# Side Chains at the Surface of a RES Domain

A tyrosine sits in a loop of our target, close to a lysine and an arginine, offering an aromatic face and a hydroxyl to an approaching protein. The target is a bacterial RES domain-containing protein, and its partner here was a 66-residue minibinder. All structures and verdicts on binding were computed, and none was checked by experiment.

Target sequence: MKLYRLTKTRYLSSAWSGYGAREGGGRWNNVGVSMVYASETASLTMLEILVHLQSAATLDAYTLLCVEVPDGLIQWIDVTQLPENWRAAEAPAALREIGDAWISSGESVALRIPSALSPVEHNFLLNPDHPAFTELASRASHIPFMFDSRFGTAHS

Starting binder: VKEEKEVAEQLVDLLEEAVHKFSPEDKKIFEKEKIALKKSSSKSNRDRIRKLFRALRKKYGLRFIF

Structure prediction before any mutation:
Amino acid sequence: MKLYRLTKTRYLSSAWSGYGAREGGGRWNNVGVSMVYASETASLTMLEILVHLQSAATLDAYTLLCVEVPDGLIQWIDVTQLPENWRAAEAPAALREIGDAWISSGESVALRIPSALSPVEHNFLLNPDHPAFTELASRASHIPFMFDSRFGTAHS
Amino acid sequence: VKEEKEVAEQLVDLLEEAVHKFSPEDKKIFEKEKIALKKSSSKSNRDRIRKLFRALRKKYGLRFIF
Repeated sequence: MKLYRLTKTRYLSSAWSGYGAREGGGRWNNVGVSMVYASETASLTMLEILVHLQSAATLDAYTLLCVEVPDGLIQWIDVTQLPENWRAAEAPAALREIGDAWISSGESVALRIPSALSPVEHNFLLNPDHPAFTELASRASHIPFMFDSRFGTAHS
Repeated sequence: VKEEKEVAEQLVDLLEEAVHKFSPEDKKIFEKEKIALKKSSSKSNRDRIRKLFRALRKKYGLRFIF
């Protein structure tokens, strides 16, 4: 299965480390847990960036990464176990507990999670500490990307 | 090592995107730590940026992409 990740080109050498999430915490990881975030589609990863950008950041050069993860290394989250408020802007602690537990389990390279931004597409968590991860990430394709200039001219 | 330096710079960039939300005091603290990191990407300076990032993320309810 092809999964997509968008990063600023100047940070490309750390794109697969999970260190940003480890240092800052994310929706699905506590501080101290290395995790890589990816999306089912290139458009969804672009949308995930756009909902947090100020206009100036859209002028940066990005790299669109595409990694192919074998289906046997992908698990699906049980969405029936999610708290009702899982879509909240501030993620409930239960999401971080789920992500942390999955990382420490070592059971798969990827975990399919629902997207708060798309009702029919999924995001994926990637475990940079999984034995198969480094080889899969080393094969990822790299596509130069820049946001359309019209996003940078958003008038509000 | 190189990756850790890049991550510290990434955290600074993310805070810059949200700086308009910060109090004047928090802006001064951020500017001080940003200048220190530019002068030297030491472990001490990276650790202070990391701690500041987590504090400001919590204080202002910021959501970031990694």

In the starting model, the binder's first helix ran past that tyrosine, Y11. Its third helix faced the target's E23 and G24, and its C-terminal tail reached toward the target's R5, G20 and H52. A script chose the swaps, and each variant was built on the running best and compared with it.

## The first helix and the tail

We began with D13M and E17I in the first helix. D13 had formed salt bridges with target K8 and R10 and a hydrogen bond with Y11, while E17 had paired with target K8 and rested on L53 and A57. Here the swaps lowered predicted binding. The complex could no longer be modelled reliably, perhaps because greasy side chains left that basic patch without partners.

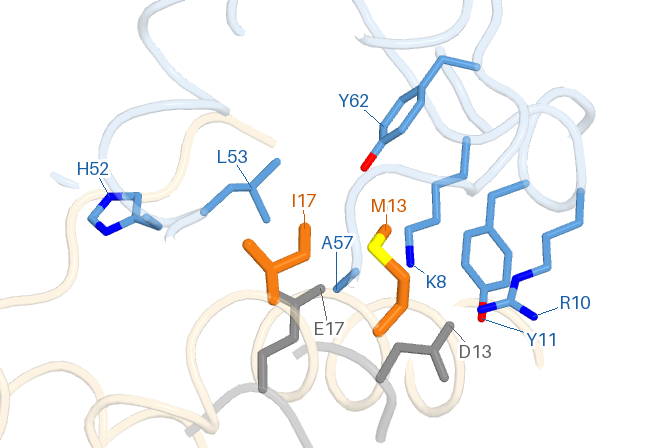
D13M and E17I near target K8, R10, Y11 and L53, with old side chains gray, new ones orange and target residues blue. Throughout, dashed lines are the polar contacts of just the one model drawn; some don't hold up in repeat predictions, and the text doesn't count them.

Next came R57G and F66L. R57, in the third helix, had only grazed target G24 to G26 and E90. The terminal F66 had lain against target G20 and A21, its backbone hydrogen-bonded to R5. According to the structural model, the pair left binding essentially unaffected. G57 made no lasting contact, and L66 reproduced the ring's contacts, suggesting that leucine could cover the same patch.

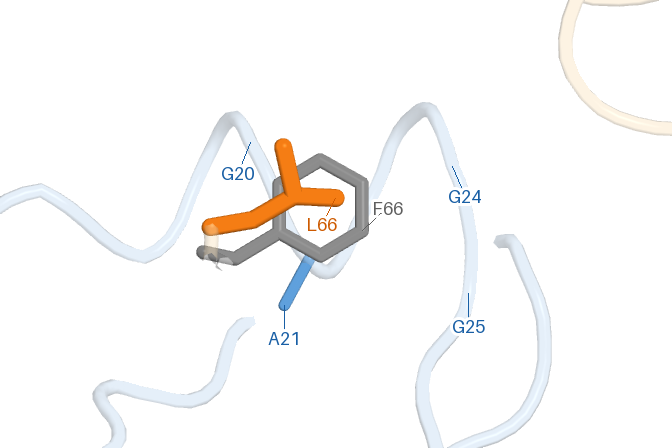
F66L beside target G20, A21, G24 and G25.

K2R and E4Q changed first-helix residues that had no persistent contact with the target. With these swaps, the binder was predicted to hold about as firmly. Neither newcomer engaged the target, and binder H20 let go of target Q54 at no apparent cost.

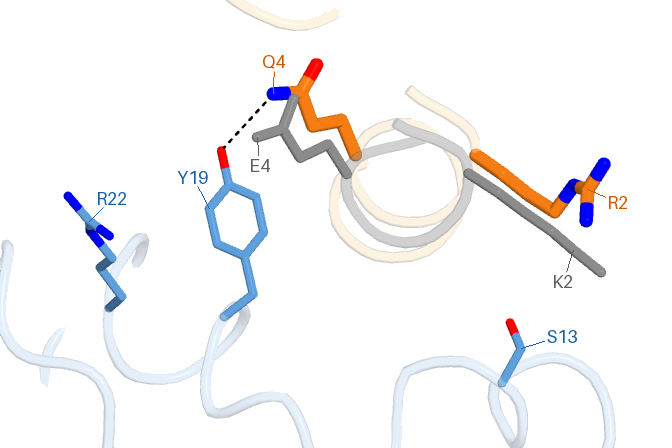
K2R and E4Q with target S13, Y19 and R22.

## The third helix and its neighbours

E3S came with R50D. E3 had leaned on target Y19, and R50, in the third helix, had formed a salt bridge with target E23. Here the pair reduced computed binding, and no dependable arrangement emerged. An aspartate facing E23 would plausibly be repelled, although the shortening at position 3 may also have mattered.

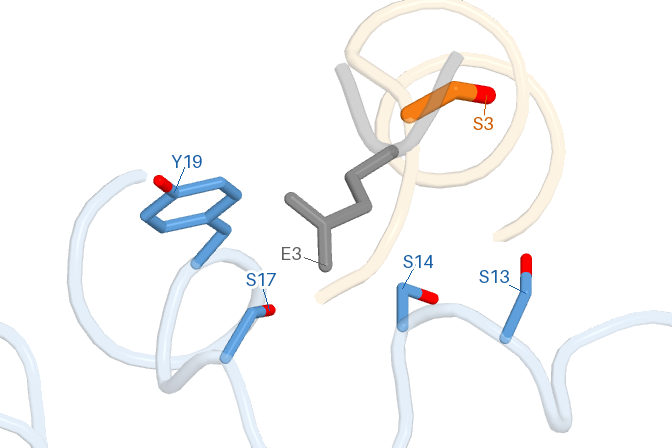
E3S near target S14 and Y19, with the variant laid onto the earlier design's pose.

In the next variant, R54I and F66Y replaced a third-helix arginine touching target V31 and the ring lying on target G20 and A21. According to the model, binding was much the same. I54 still touched V31. Y66 added contact with target G24 and G25, including a hydrogen bond to the G25 backbone, and binder R57 bonded to the G24 backbone. Extra contacts alone evidently guaranteed nothing.

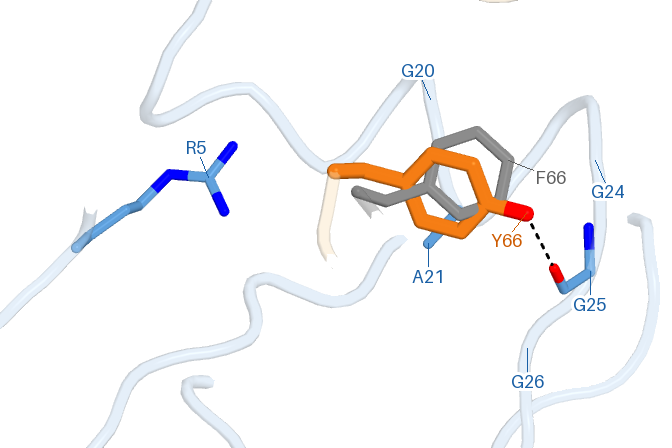
F66Y among target R5, G20, A21 and G24 to G26.

R50H and F66D altered the salt-bridge partner of target E23 and, again, the terminal ring. With both, the predicted grip was about as firm, but the binder shifted. H50 hydrogen-bonded to target Y19, D66 merely brushed target R27 and E48, and binder F64 settled on target G24. Binder R54 and I65 lost their contacts. A different arrangement may have compensated for the missing ring.

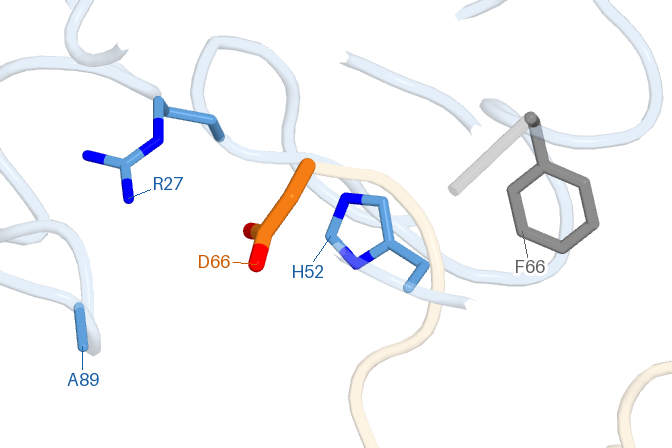
F66D near target R27, H52 and A89, with the old binder laid onto the new pose.

## The tail and the surface around target H52

E17P was paired with R63H. E17 had bridged to target K8. In the tail, R63 had paired with target E48 and bonded through its backbone to H52, while sitting near the like charge of R27. Here the swaps kept predicted binding steady. P17 met target Q54 through packing and a backbone hydrogen bond, while H63 retained the H52 bond and reached target A89 and E90. Neither original salt bridge appeared indispensable.

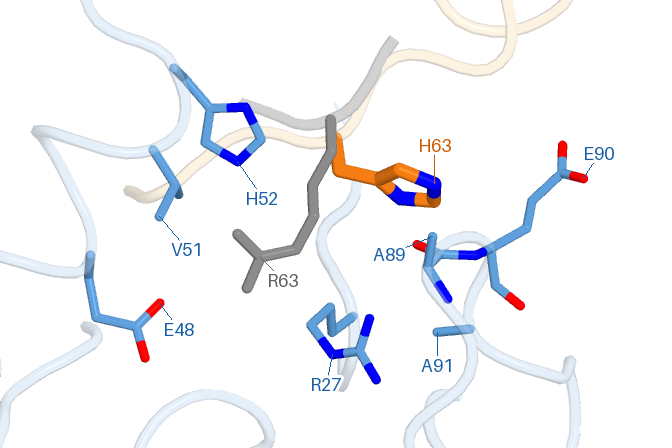
R63H among target R27, E48, H52, A89 and E90.

R63K and F66N both fell in the tail, replacing the residues that touched target E48 and H52, and G20 and A21. According to the structural model, they decreased binding, and the binder's placement became uncertain. Lysine preserved the charge, so suspicion fell on the small, polar asparagine, though neither swap was tested alone.

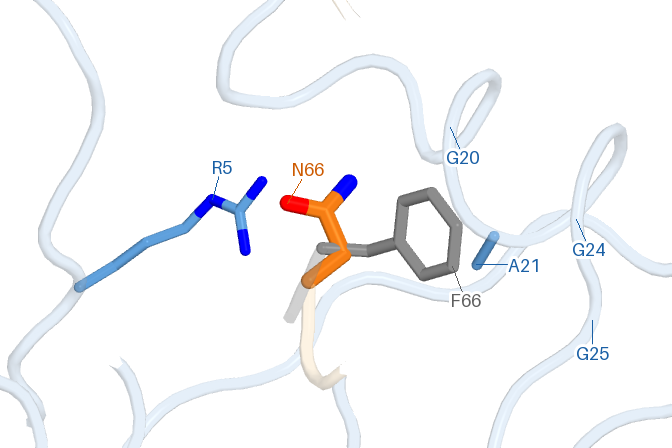
F66N beside target R5, G20, A21, G24 and G25.

R57K and F66H revisited the arginine skimming the target's glycines and the ring on target G20 and A21. With this pair, the binder was expected to hold just about as firmly. K57 bonded to the target's G24 backbone. H66 preserved the ring's contacts and bonded to the backbones of target G20 and G25. A flat polar ring seemed compatible with this glycine-rich surface, where the main chain is easy to reach.

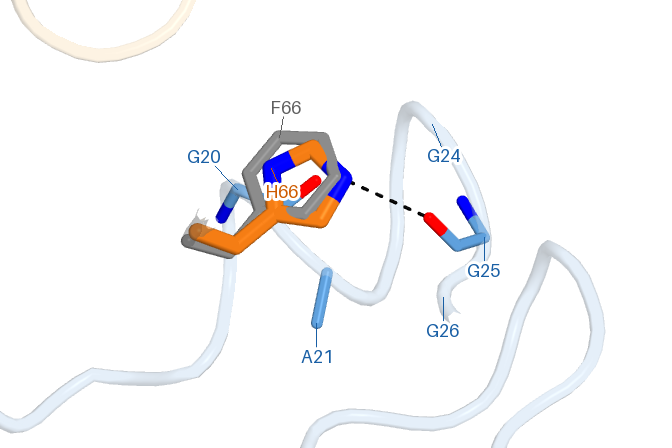
F66H against target G20, A21 and G24 to G26.

## Along the first helix

E3D and E4R shortened the acid on target Y19 and reversed the charge of its unengaged neighbour. Here the swaps left computed binding roughly level. D3 still reached Y19 and R4 found no steady partner, so the interface probably sensed little difference.

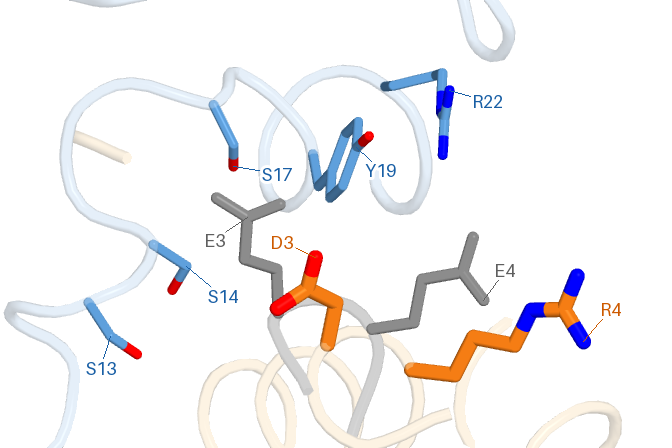
E3D and E4R near target S13, S14, Y19 and R22.

L11V came with D13N. Binder L11 had scarcely reached target E23, whereas D13 had engaged target K8, R10 and Y11. According to the model, binding decreased, with no trustworthy placement for the binder. Asparagine has nearly the shape of aspartate but lacks its charge, so this result, alongside the D13M variant, suggested that the charge mattered. Valine, a poor helix former, may have contributed too.

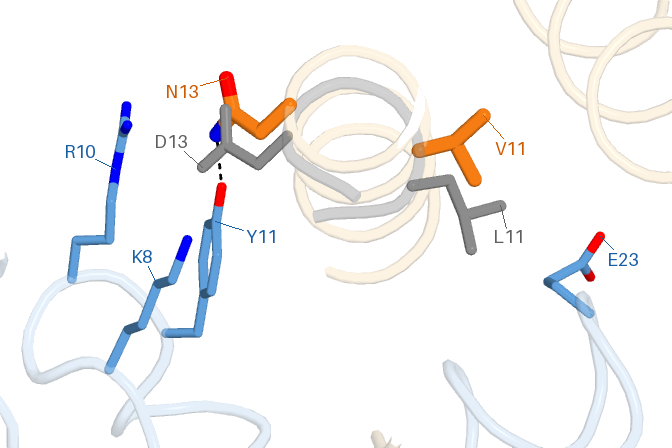
D13N and L11V with target K8, R10, Y11 and E23.

E6K was combined with F66N. E6 had rested on target Y11 and hydrogen-bonded to S13 and S14, and F66 had covered target G20 and A21. With these swaps, the predicted hold was less firm and the binding geometry unresolved. Lysine cannot accept hydrogen bonds as a carboxylate does, but the asparagine offered a competing explanation.

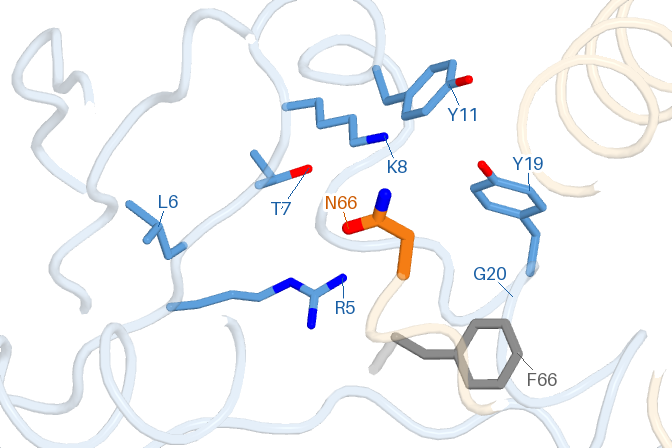
F66N with target R5, K8, Y11, Y19 and G20.

## Around target E23 and G24

R50V and F64V replaced the arginine paired with target E23 and a tail residue with no stable target contact. Here the pair raised predicted binding greatly and became the running best. V50 lay against E23, while V64 stayed unengaged. Binder R54 took over the salt bridge to E23, R57 bonded to the target's G25 backbone, and E17 gained a backbone hydrogen bond with target Q54. A compact, neutral residue at 50 may have let the helix seat better, though the two valines could not be credited separately.

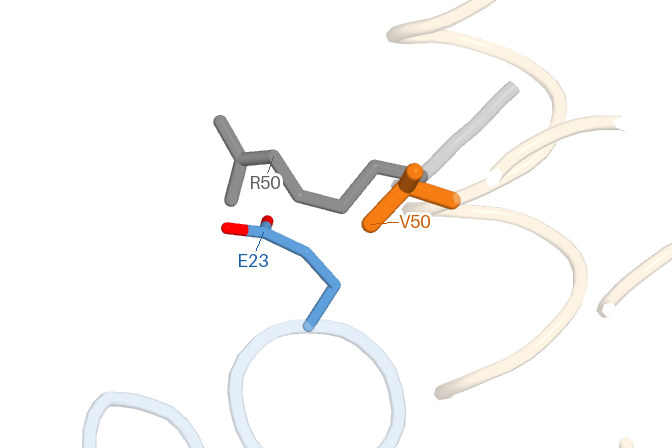
R50V next to target E23.

On that new background came E17F and F53L. E17 now touched target L53 and hydrogen-bonded with Q54, and the third helix's F53 lay on target G24. According to the structural model, binding decreased sharply, and no convincing complex was found. Proline had been tolerated at 17, so a larger hydrophobe may have fitted poorly there. Alternatively, leucine may have covered the glycine less well than a flat ring.

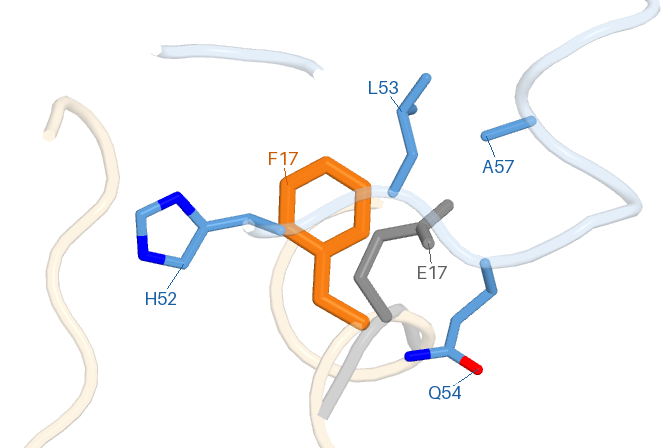
E17F near target H52, L53, Q54 and A57.

## The two ends of the binder

E3D and F66I changed the residue on target Y19 and the ring that now spanned target G20, A21 and G24. With them, the modelled binder held less firmly. D3 stayed on Y19 and binder K58 picked up target E90, but I66 did not reach G24. Since E3D had seemed harmless on the earlier background, the isoleucine's shorter reach was the likelier cause.

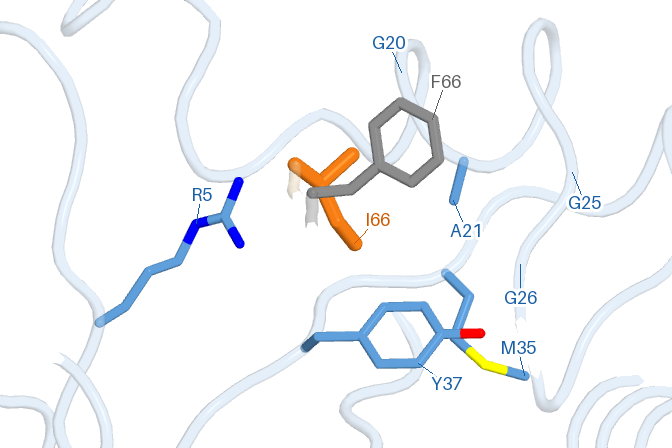
F66I among target R5, G20, A21, G25 and G26.

I65V came alone, trimming a tail residue that rested on target E48. Here the swap raised computed binding and was carried forward. V65 touched both E48 and target I49, and binder F66 extended onto target G26. Removing a single carbon perhaps allowed the tail to nestle closer.

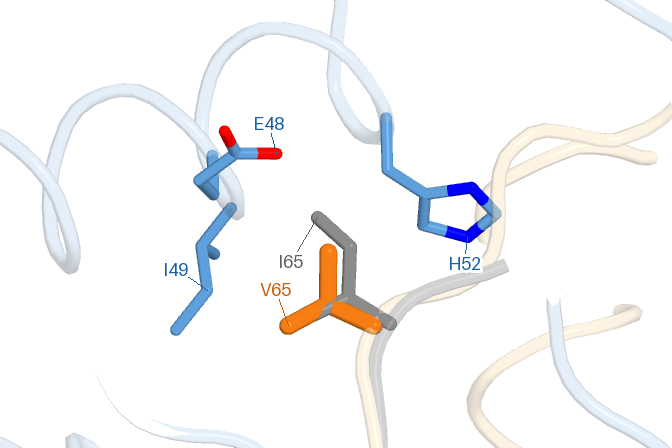
I65V beside target E48, I49 and H52.

E4M and K38E changed residues in the first and second helices, neither in regular contact with the target. According to the model, they increased binding, and both joined the running best. M4 lay against target E23, while E38 stayed unengaged. Binder E6 and E17 gained bonds to the backbones of target S14 and Q54, respectively, although E17 lost target K8 and V65 lost I49. Methionine plausibly covered the hydrocarbon stem of E23, but an indirect effect of E38 remained possible.

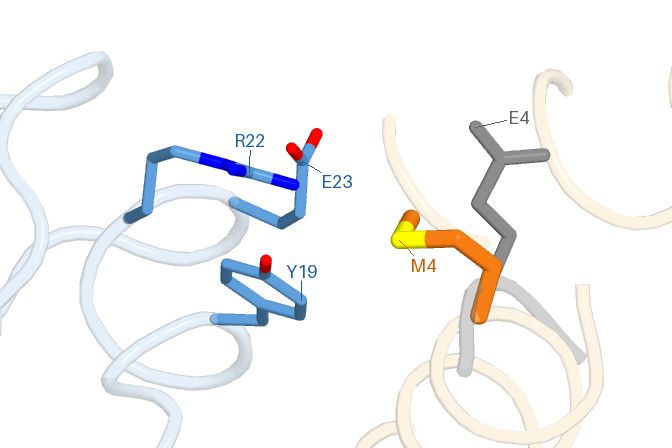
E4M near target Y19, R22 and E23.

## The glycine and serine patches

R57H came with K58I in the third helix. R57 was by now hydrogen-bonded to the backbones of target G24 and G25, while K58 only skimmed target E90. With these swaps, the binder was predicted to hold far less firmly. H57 and I58 made only glancing contacts, and binder F66 lost target G24, though V65 regained I49. Histidine probably could not reach the backbone carbonyls. R57 had seemed dispensable in the starting design, before those bonds had formed.

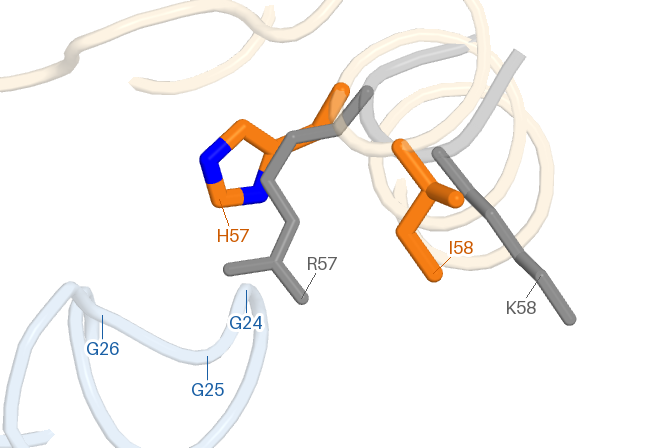
R57H and K58I with target G24, G25 and G26.

E6I and F66N replaced the acid bonded to target S13 and S14 and the ring covering target G20, A21, G24 and G26. Here the pair lowered predicted binding. I6 still touched target Y11 and S14 but made no hydrogen bonds, and N66 kept only its backbone bond to target R5. Binder V64 and V65 moved onto target G26 and G20, apparently without making up for those losses.

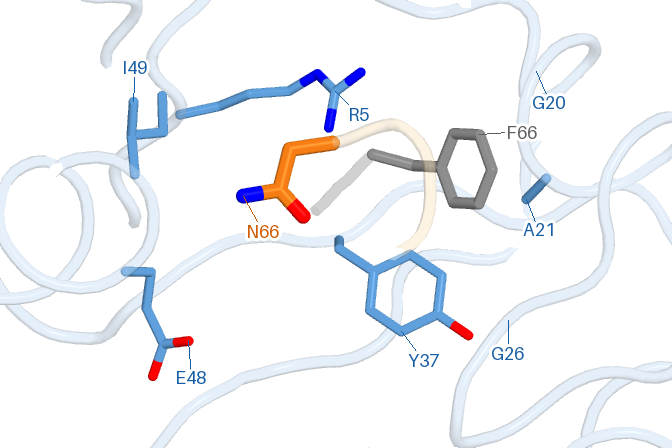
F66N among target R5, G20, A21, G26 and E48.

## What this target wants

The best design overall carried E4M, K38E, R50V, F64V and I65V. Its interface was modelled with confidence, and its predicted binding was far better than at the start.

Final binder: VKEMKEVAEQLVDLLEEAVHKFSPEDKKIFEKEKIALEKSSSKSNRDRIVKLFRALRKKYGLRVVF

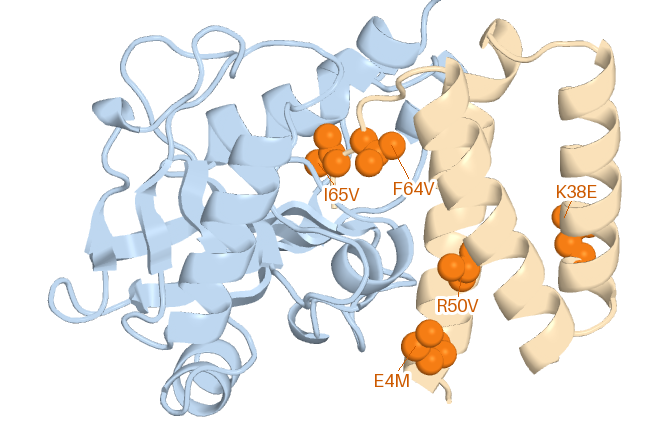
The final complex, with the target pale blue, the binder pale orange and side chains that differ from the start as orange spheres.

Most swaps came in pairs, so these preferences are inferences. Along the binder's first helix, the predictions favor an aspartate at 13 for target K8, R10 and Y11, and a glutamate at 6 for target S13 and S14. Around target E23, they favor nonpolar packing from methionine at 4 and valine at 50, with R54 supplying the counter-charge.

The target's glycine-rich stretch appears to want flat surfaces and hydrogen-bond donors: phenylalanine at 53 and 66, and a long arginine at 57. Leucine, tyrosine and histidine at 66 were tolerated on the starting background. At 65, valine was favored over isoleucine, the only preference isolated by a single swap.

The predictions argue against removing the charge at 6 or 13, placing large hydrophobes at 17, putting an acid at 50, shortening 57 once it reaches the target's backbone, or ending the chain with asparagine or isoleucine.